A nanobody against a Mycobacteriales mannose-binding lectin

The surface that the nanobody covers is a patch of strands edged by loops. The strands present a lysine, a valine, a glutamine and a tyrosine, while the loops add several aspartates and small residues. The target is a mannose-binding lectin from Mycobacteriales, and the sequence may be one domain of it. Every structure and binding effect described here is computed, and none is measured.

Target sequence: MGDTLTEGQKLEKGGSLTSNNGAYTLTLQDDGNLVLEARGQAVWSTSTNGQDVVRAEVQTDGNFVLYTSEKPVWHTDTKGKKDVKLVLQDDRNLVLYAADGPAWSSKTETSEPPPPAPEAAAPEPEVAPAAVEEPAPPAGT

Starting nanobody: DVQLVESGGGLVQPGGSLRLSCAASESSFFNYPLAWYRQGPGEQRELVAVIFGNDVTNYADSVKGRFTISRDNAKNMVYLLMSNLRPEDTAVYYCNRFFGSPWGQGTQVTVSS

The two are predicted to dock like this:
């Protein structure tokens, strides 16, 4: 499983990206939420749980969009950007890069060392998904 | 601030090969997409290659098929393998994060008969 989606690629239900250091995952969950986790602990999400999201797609028009079977329900609002790549970085940030630089970010970067790999650790009660962040503003790139 | 050290440049004949290497003073440098740039005499620095993950790469049209960017996460190194070198590849080569700063000293590549 890779850390990067390129144009035309998508996550379907249960699909995920994993950072190179193995500490972070981005999963399209069966409940329709797209969730960034650090070693199983939710850090950020699109807060689309309860909607029947069937795919999260990096489109050739430069947008990253979550779709139900019928309509879009969340997007990075990056239409018009060229050669986009969605990268789950080893600093925990999720960044959509365009040919002219970063175009969108979840703003979840950390300077903390990644959590140790889970071994022998008992399952912990999960923290509720992070509060909704609105889709990334048209931030400077 | 991160300190970047490029190495592996030198004088080579047309058609030859070189492998450039990049080291950084901070391992956090390798948390990002990484790139090689080059600057010829009197020219602006231009993007040569980018690696966005382990195997997702982009190249400038002038080097496609001849240059290969790679990274070794275990060694915290990024490389540029240059093959079939041409005189127009003569430049100082720099590594950085994709759209990053600051810059190292670079490593000179000179392709001449």
């Amino acid at each position: 499983m890779g850390d990067t989606l390129t144009e035309g690629q998508k996550l379907e239900k249960g699909g995920s990206l994993t950072s190179n250091n193995g500490a972070y995952t981005l999963t399209l969950q069966d409940d329709g939420n797209l969730v960034l986790e650090a070693r199983g602990q939710a850090v950020w999400s699109t807060s689309t749980n309860g909607q029947d999201v069937v795919r999260a797609e990096v489109q050739t028009d430069g947008n990253f969009v979550l779709y139900t079977s019928e309509k879009p329900v969340w997007h990075t609002d990056t239409k018009g950007k060229k050669d986009v790549k969605l990268v789950l970085q080893d600093d925990r940030n999720l960044v959509l890069y365009a040919a002219d630089g970063p175009a969108w970010s979840s703003k979840t970067e950390t300077s903390e060392p990644p959590p140790p790999a889970p071994e022998a650790a008992a399952p912990e009660p999960e923290v509720a998904p992070a509060a909704v962040e609105e889709p990334a503003p048209p931030a400077g790139t | 601030d991160v300190q970047l050290v490029e190495s592996g440049g030198g004088l080579v004949q047309p058609g030859g090969s070189l492998r450039l290497s990049c080291a950084a003073s901070e391992s956090s440098f390798f948390n990002y997409p990484l790139a090689w740039y080059r600057q010829g005499p009197g020219e602006q620095r231009e993007l040569v290659a980018v690696i966005f993950g382990n195997d997702v790469t982009n190249y400038a049209d002038s080097v496609k098929g001849r240059f290969t960017i790679s990274r070794d996460n275990a060694k915290n190194m990024v490389y540029l393998l240059m093959s079939n070198l041409r005189p127009e590849d003569t430049a100082v080569y720099y590594c950085n994060r994709f759209f990053g700063s600051p810059w190292g000293q670079g490593t000179q590549v000179t392709v001449s008969s």

Numbering runs sequentially along each chain and follows no antibody scheme. At the start, the nanobody's CDR1 lies against target Asp90, Asp91 and Tyr97. CDR2 reaches Lys85, Val87, Tyr97 and residues near the target's N terminus, and CDR3 meets Tyr97 and the loop after it. Each change is made to the nanobody, on the running best, which is initially the starting design.

The first design changes phenylalanine 52 to tryptophan, and its predicted affinity is diminished versus the running best. Phe52, in CDR2, rests on target Val87, Tyr97 and Lys85. Tryptophan is also aromatic, but this variant cannot be placed reliably on the target, so there are no new contacts to explain the loss. The change is dropped.

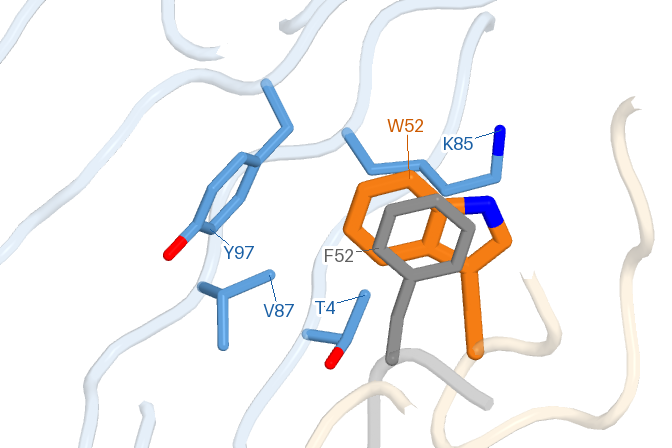
Phenylalanine 52 to tryptophan, with the old side chain in gray, the new one in orange, and target Thr4, Lys85, Val87 and Tyr97 in blue. Dashes in these pictures mark polar contacts in a single prediction; the text counts only contacts that most of the models share.

After phenylalanine 52 to threonine, predicted binding is worse than that of the running best. No dependable arrangement of the complex emerges. Threonine is probably too short to cover the greasy surface of target Val87 and Tyr97 as a ring does, and Phe52 stays.

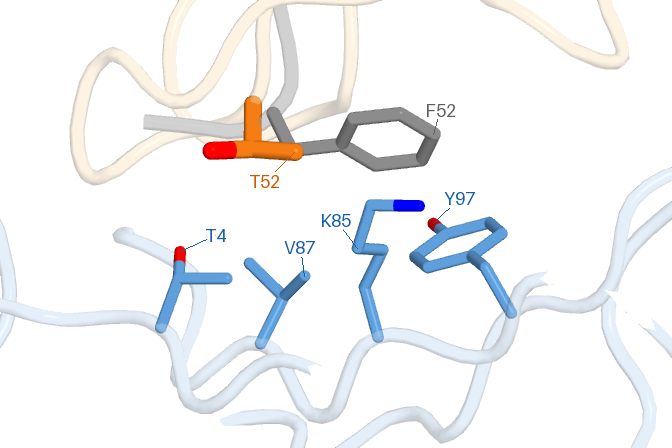
Phenylalanine 52 to threonine, laid onto the earlier complex near target Lys85, Val87 and Tyr97.

According to the structural model, phenylalanine 52 to serine with phenylalanine 99 to arginine decreases binding to the target. The pair removes the ring over target Val87 and the CDR3 ring against target Ala99, Asp100 and Gly101. Arginine could in principle pair with Asp100, but the nanobody's position becomes uncertain. Either change could be responsible, and neither is kept.

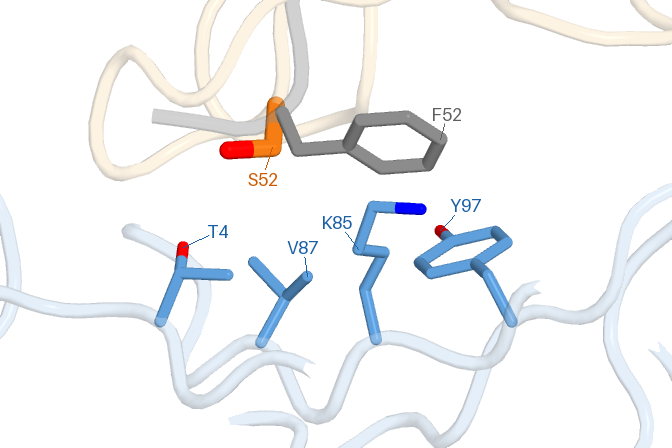
Phenylalanine 52 to serine, overlaid on the earlier complex beside target Lys85, Val87 and Tyr97.

It would seem that asparagine 54 to leucine leaves predicted affinity lower. Asn54, in CDR2, forms a hydrogen bond to target Asn20. Leucine is similar in size but has no polar group, which may suit this polar edge poorly. The variant finds no settled position and is set aside.

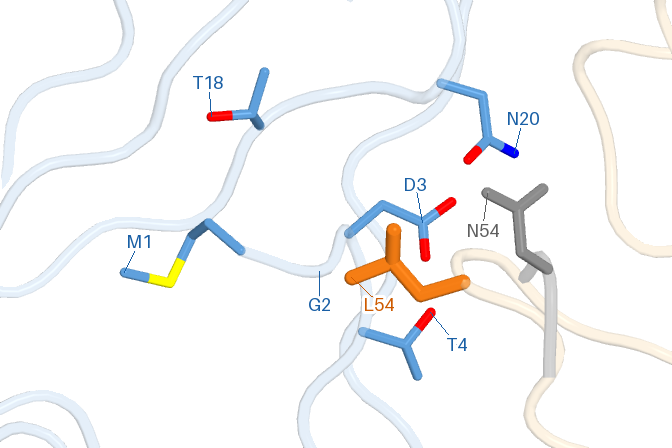
Asparagine 54 to leucine, laid onto the earlier complex near target Asp3, Thr4, Thr18 and Asn20.

With valine 56 to phenylalanine and asparagine 58 to valine, the modelled complex seems more loosely bound. In CDR2, Val56 sits against target Thr4, Thr6 and Lys85, while Asn58 only grazes Asp83 and Lys85. Extra bulk at 56 or lost polarity at 58 could be the cause, but the predicted structure is too uncertain to say. Both are dropped.

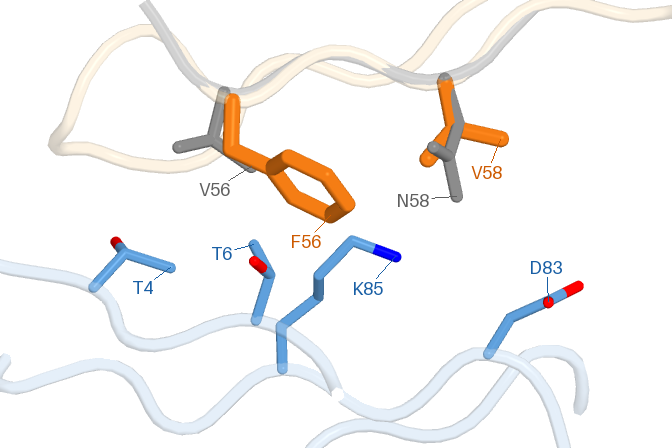
Valine 56 to phenylalanine and asparagine 58 to valine, overlaid on the earlier complex by target Thr4, Thr6, Asp83 and Lys85.

For tyrosine 32 to arginine, predicted affinity is improved over the running best. Tyr32, in CDR1, makes only glancing contact with target Gln89, Asp91 and Tyr97. Arginine lies along Gln89 and forms a salt bridge with Asp91, and the neighbouring nanobody Pro33 also gains contact with Gln89. A long, positive side chain appears well matched to this acidic loop. This design becomes the running best.

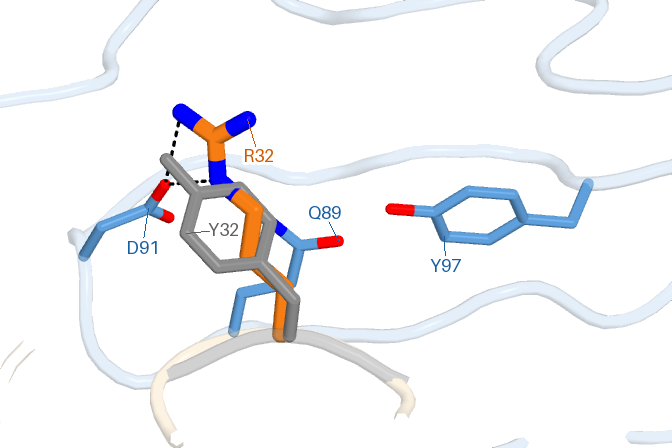
Tyrosine 32 to arginine, with target Gln89, Asp91 and Tyr97.

Binding after phenylalanine 98 to tyrosine is predicted to be better than that of the running best. This CDR3 ring leans on target Tyr97 both before and after. The added hydroxyl offers a hydrogen-bonding group, but no new contact in this design accounts for the gain. Tyr98 is carried forward with Arg32.

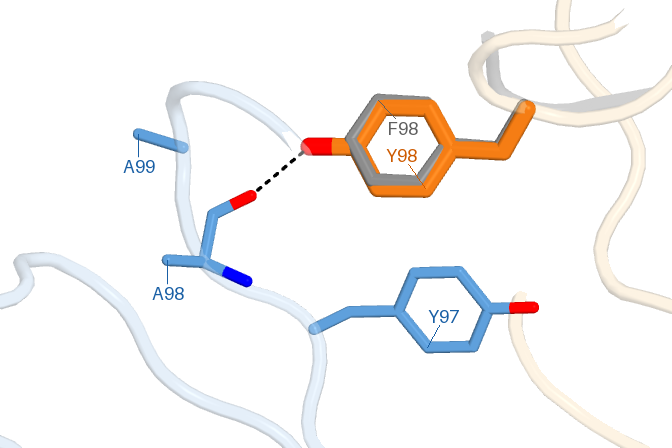
Phenylalanine 98 to tyrosine, with target Tyr97, Ala98 and Ala99.

According to the structural model, phenylalanine 52 to tryptophan with asparagine 58 to serine increases binding. Trp52 holds target Lys85 and Tyr97 but not Val87, which nanobody Pro33 now touches. Ser58 only brushes Lys85, and Val56 loses its contact with that lysine. In CDR3, Tyr98 gains a hydrogen bond to the backbone of target Ala99. Tryptophan alone scored against the starting design as a loss, so its effect apparently depends on context, whether Ser58, the changes at 32 and 98, or both. The pair joins the running best.

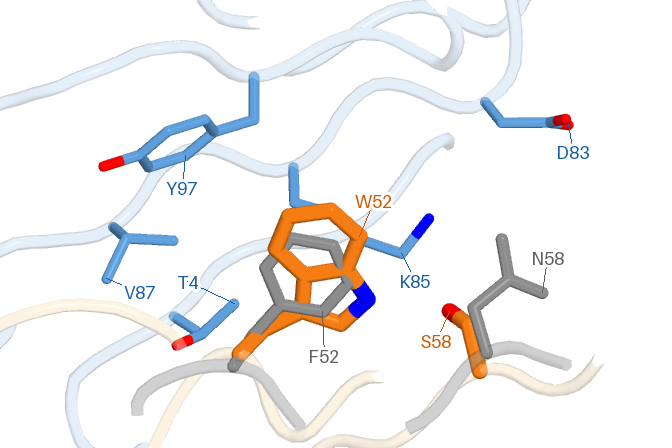
Phenylalanine 52 to tryptophan and asparagine 58 to serine, with target Asp83, Lys85, Val87 and Tyr97.

It would seem that asparagine 31 to serine with asparagine 54 to arginine leaves predicted affinity higher. Old and new residues make the same contacts. Position 31, in CDR1, touches target Asp90 and Asp91 and shares a backbone-to-backbone hydrogen bond with Asp90. Position 54 by now lies against target Asn20 and bonds to Asp3 through its own backbone. The visible gain is that Trp52 reaches target Val87. Arginine's charge may also suit the nearby Asp3, though no salt bridge appears. Neither change can be credited alone, and both are kept.

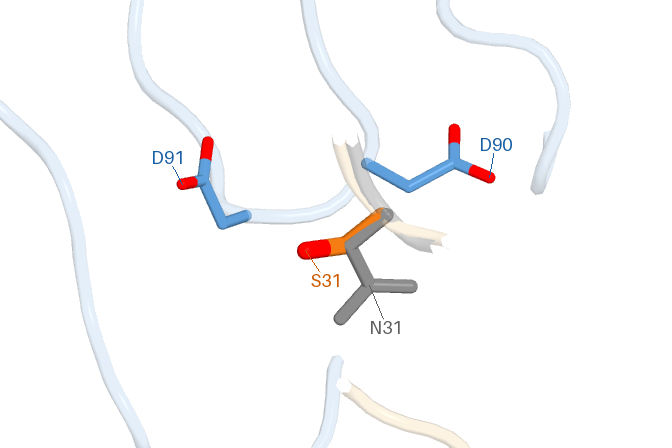
Asparagine 31 to serine, with target Asp90 and Asp91.

With glycine 53 to serine, the modelled complex seems much more loosely bound. Either residue makes only slight contact with target Asp3 and Thr4, but the CDR2 neighbours suffer: Trp52 loses Val87, and Arg54 loses both Asp3 and Asn20. Glycine probably permits a backbone shape or a close approach that serine cannot match. Gly53 stays.

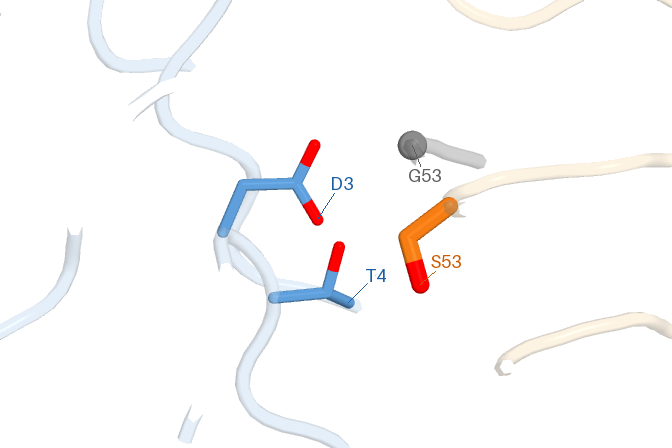
Glycine 53 to serine, with target Asp3 and Thr4.

For proline 33 to alanine with phenylalanine 99 to tyrosine, predicted affinity is greatly diminished versus the running best. Pro33 spans target Val87, Gln89 and Tyr97, whereas alanine reaches only Tyr97. Tyr99 keeps target Asp100 and Gly101, adds Pro102, and trades close packing with Ala99 for a hydrogen bond to its backbone. Thinner coverage at 33 is a plausible cause, but the two changes are not separated. Both are dropped.

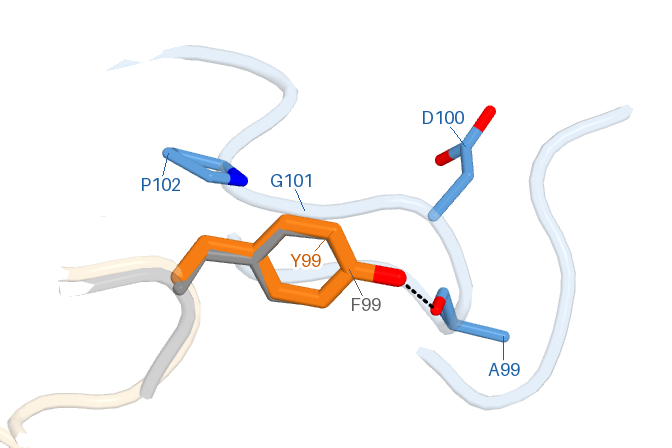
Phenylalanine 99 to tyrosine, with target Ala99, Asp100, Gly101 and Pro102.

After proline 33 to tyrosine, predicted binding is far worse than that of the running best. The model yields no trustworthy placement. Proline's compact ring probably fits among target Val87, Gln89 and Tyr97 where a large side chain cannot, and it may also steady CDR1. Pro33 is retained.

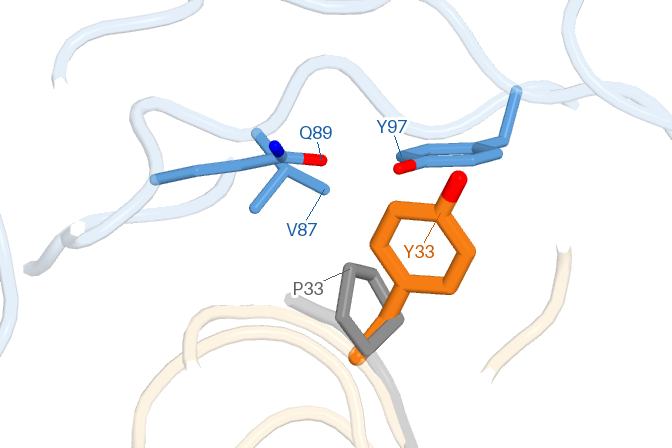
Proline 33 to tyrosine, laid onto the earlier complex near target Val87, Gln89 and Tyr97.

According to the structural model, tyrosine 98 to asparagine sharply decreases binding. In the running best, Tyr98 rests on target Tyr97 and hydrogen bonds to the backbone of Ala98 and Ala99. Asparagine keeps no stable contact. The nanobody shifts, Arg32 loses its salt bridge to target Asp91, and Pro33 leaves target Val87. The ring seems to help position the whole interface, and Tyr98 stays.

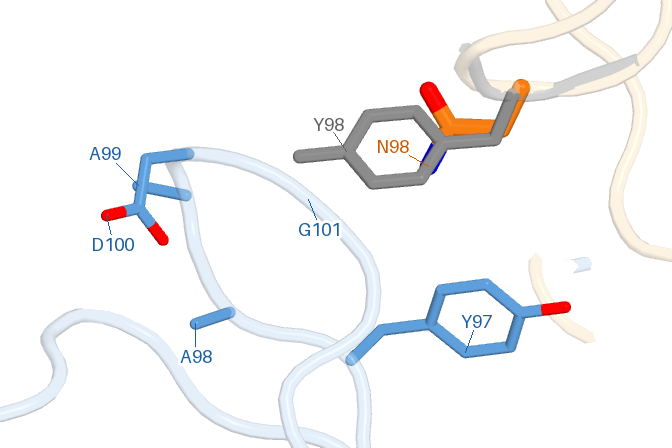
Tyrosine 98 to asparagine, with target Tyr97 through Gly101.

It would seem that arginine 54 to histidine leaves predicted affinity far lower. Arg54 contacts target Asp3 and Asn20, while the histidine variant has no clear binding position. Polarity alone appears insufficient, since asparagine is accommodated here and histidine is not. The rigid ring may fit poorly, though no contacts confirm this. Arg54 stays.

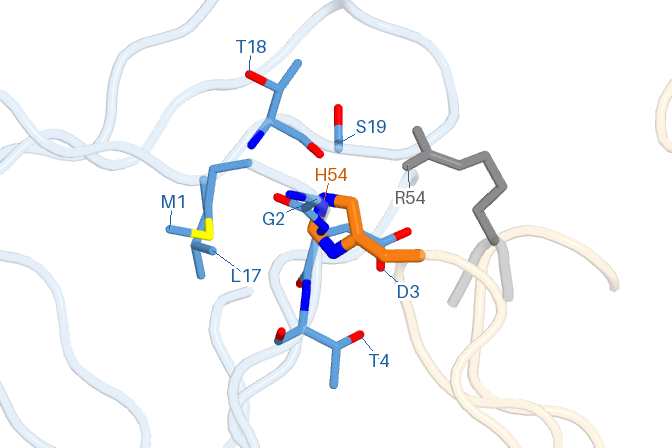
Arginine 54 to histidine, overlaid on the earlier complex near target Asp3, Thr4, Thr18 and Ser19.

With serine 31 to alanine, the modelled complex seems about as tightly bound. Alanine keeps the backbone hydrogen bond to target Asp90 and the contacts with Asp90 and Asp91, so the serine hydroxyl appears dispensable. The running best keeps Ser31.

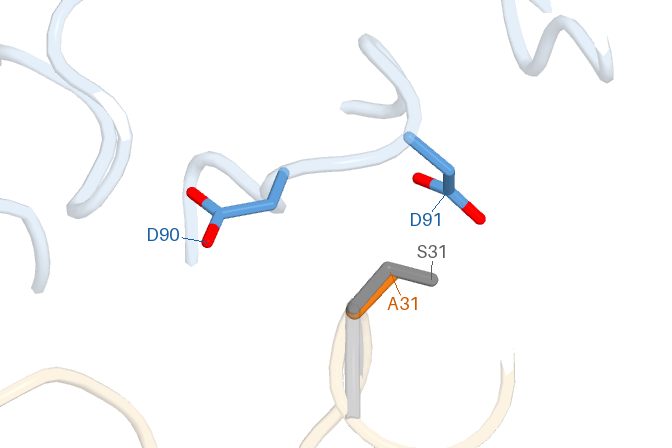
Serine 31 to alanine, with target Asp90 and Asp91.

For serine 31 to arginine, predicted affinity is roughly retained from the running best. Arginine preserves the same contacts and adds a hydrogen bond to the backbone of target Glu112, while Pro33 loses target Val87. It forms no salt bridge with either aspartate. This position seems to work mainly through its backbone, and Ser31 again stays.

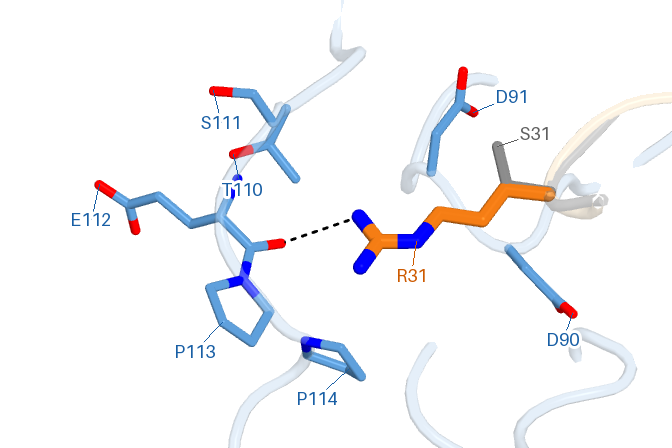
Serine 31 to arginine, with target Asp90, Asp91 and Thr110 through Pro114.

The best design overall carries Ser31, Arg32, Trp52, Arg54, Ser58 and Tyr98. It is predicted to bind far better than the start, with a confidently modelled interface.

Final nanobody: DVQLVESGGGLVQPGGSLRLSCAASESSFFSRPLAWYRQGPGEQRELVAVIWGRDVTSYADSVKGRFTISRDNAKNMVYLLMSNLRPEDTAVYYCNRYFGSPWGQGTQVTVSS

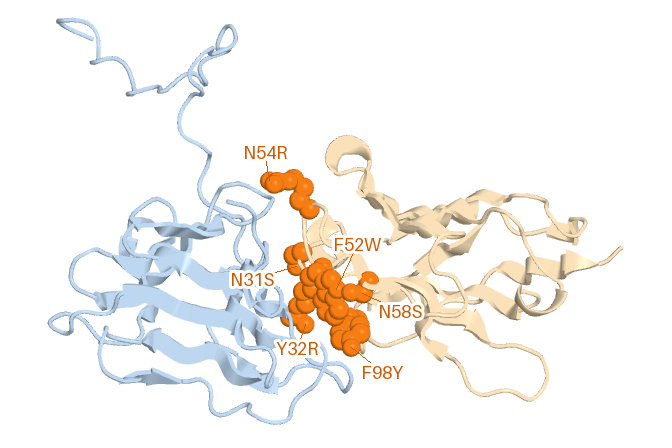
The final complex, with the target in pale blue, the nanobody in pale orange, and side chains that differ from the start as orange spheres.

The predictions favor a binder that surrounds target Tyr97 with rings. On this nanobody, that means compact Pro33 over target Val87 and Gln89, a large aromatic at 52 against Lys85 and Val87, and Tyr98, which also bonds to the backbone of target Ala98 and Ala99. Tryptophan at 52 is favored only alongside the other changes. They also favor arginine at 32 to pair with target Asp91, whereas position 31 accepts small or long side chains.

At the edges, the favored arrangement has Gly53 beside Arg54, which meets target Asp3 and Asn20. Val56 touches target Thr4, framework Asn73 bonds to Asn20, and Phe99 covers target Ala99 to Gly101, though none of these three is tested alone. The predictions argue against small polar residues at 52 or 98, a bulky ring at 33, serine in place of Gly53, and leucine or histidine at 54.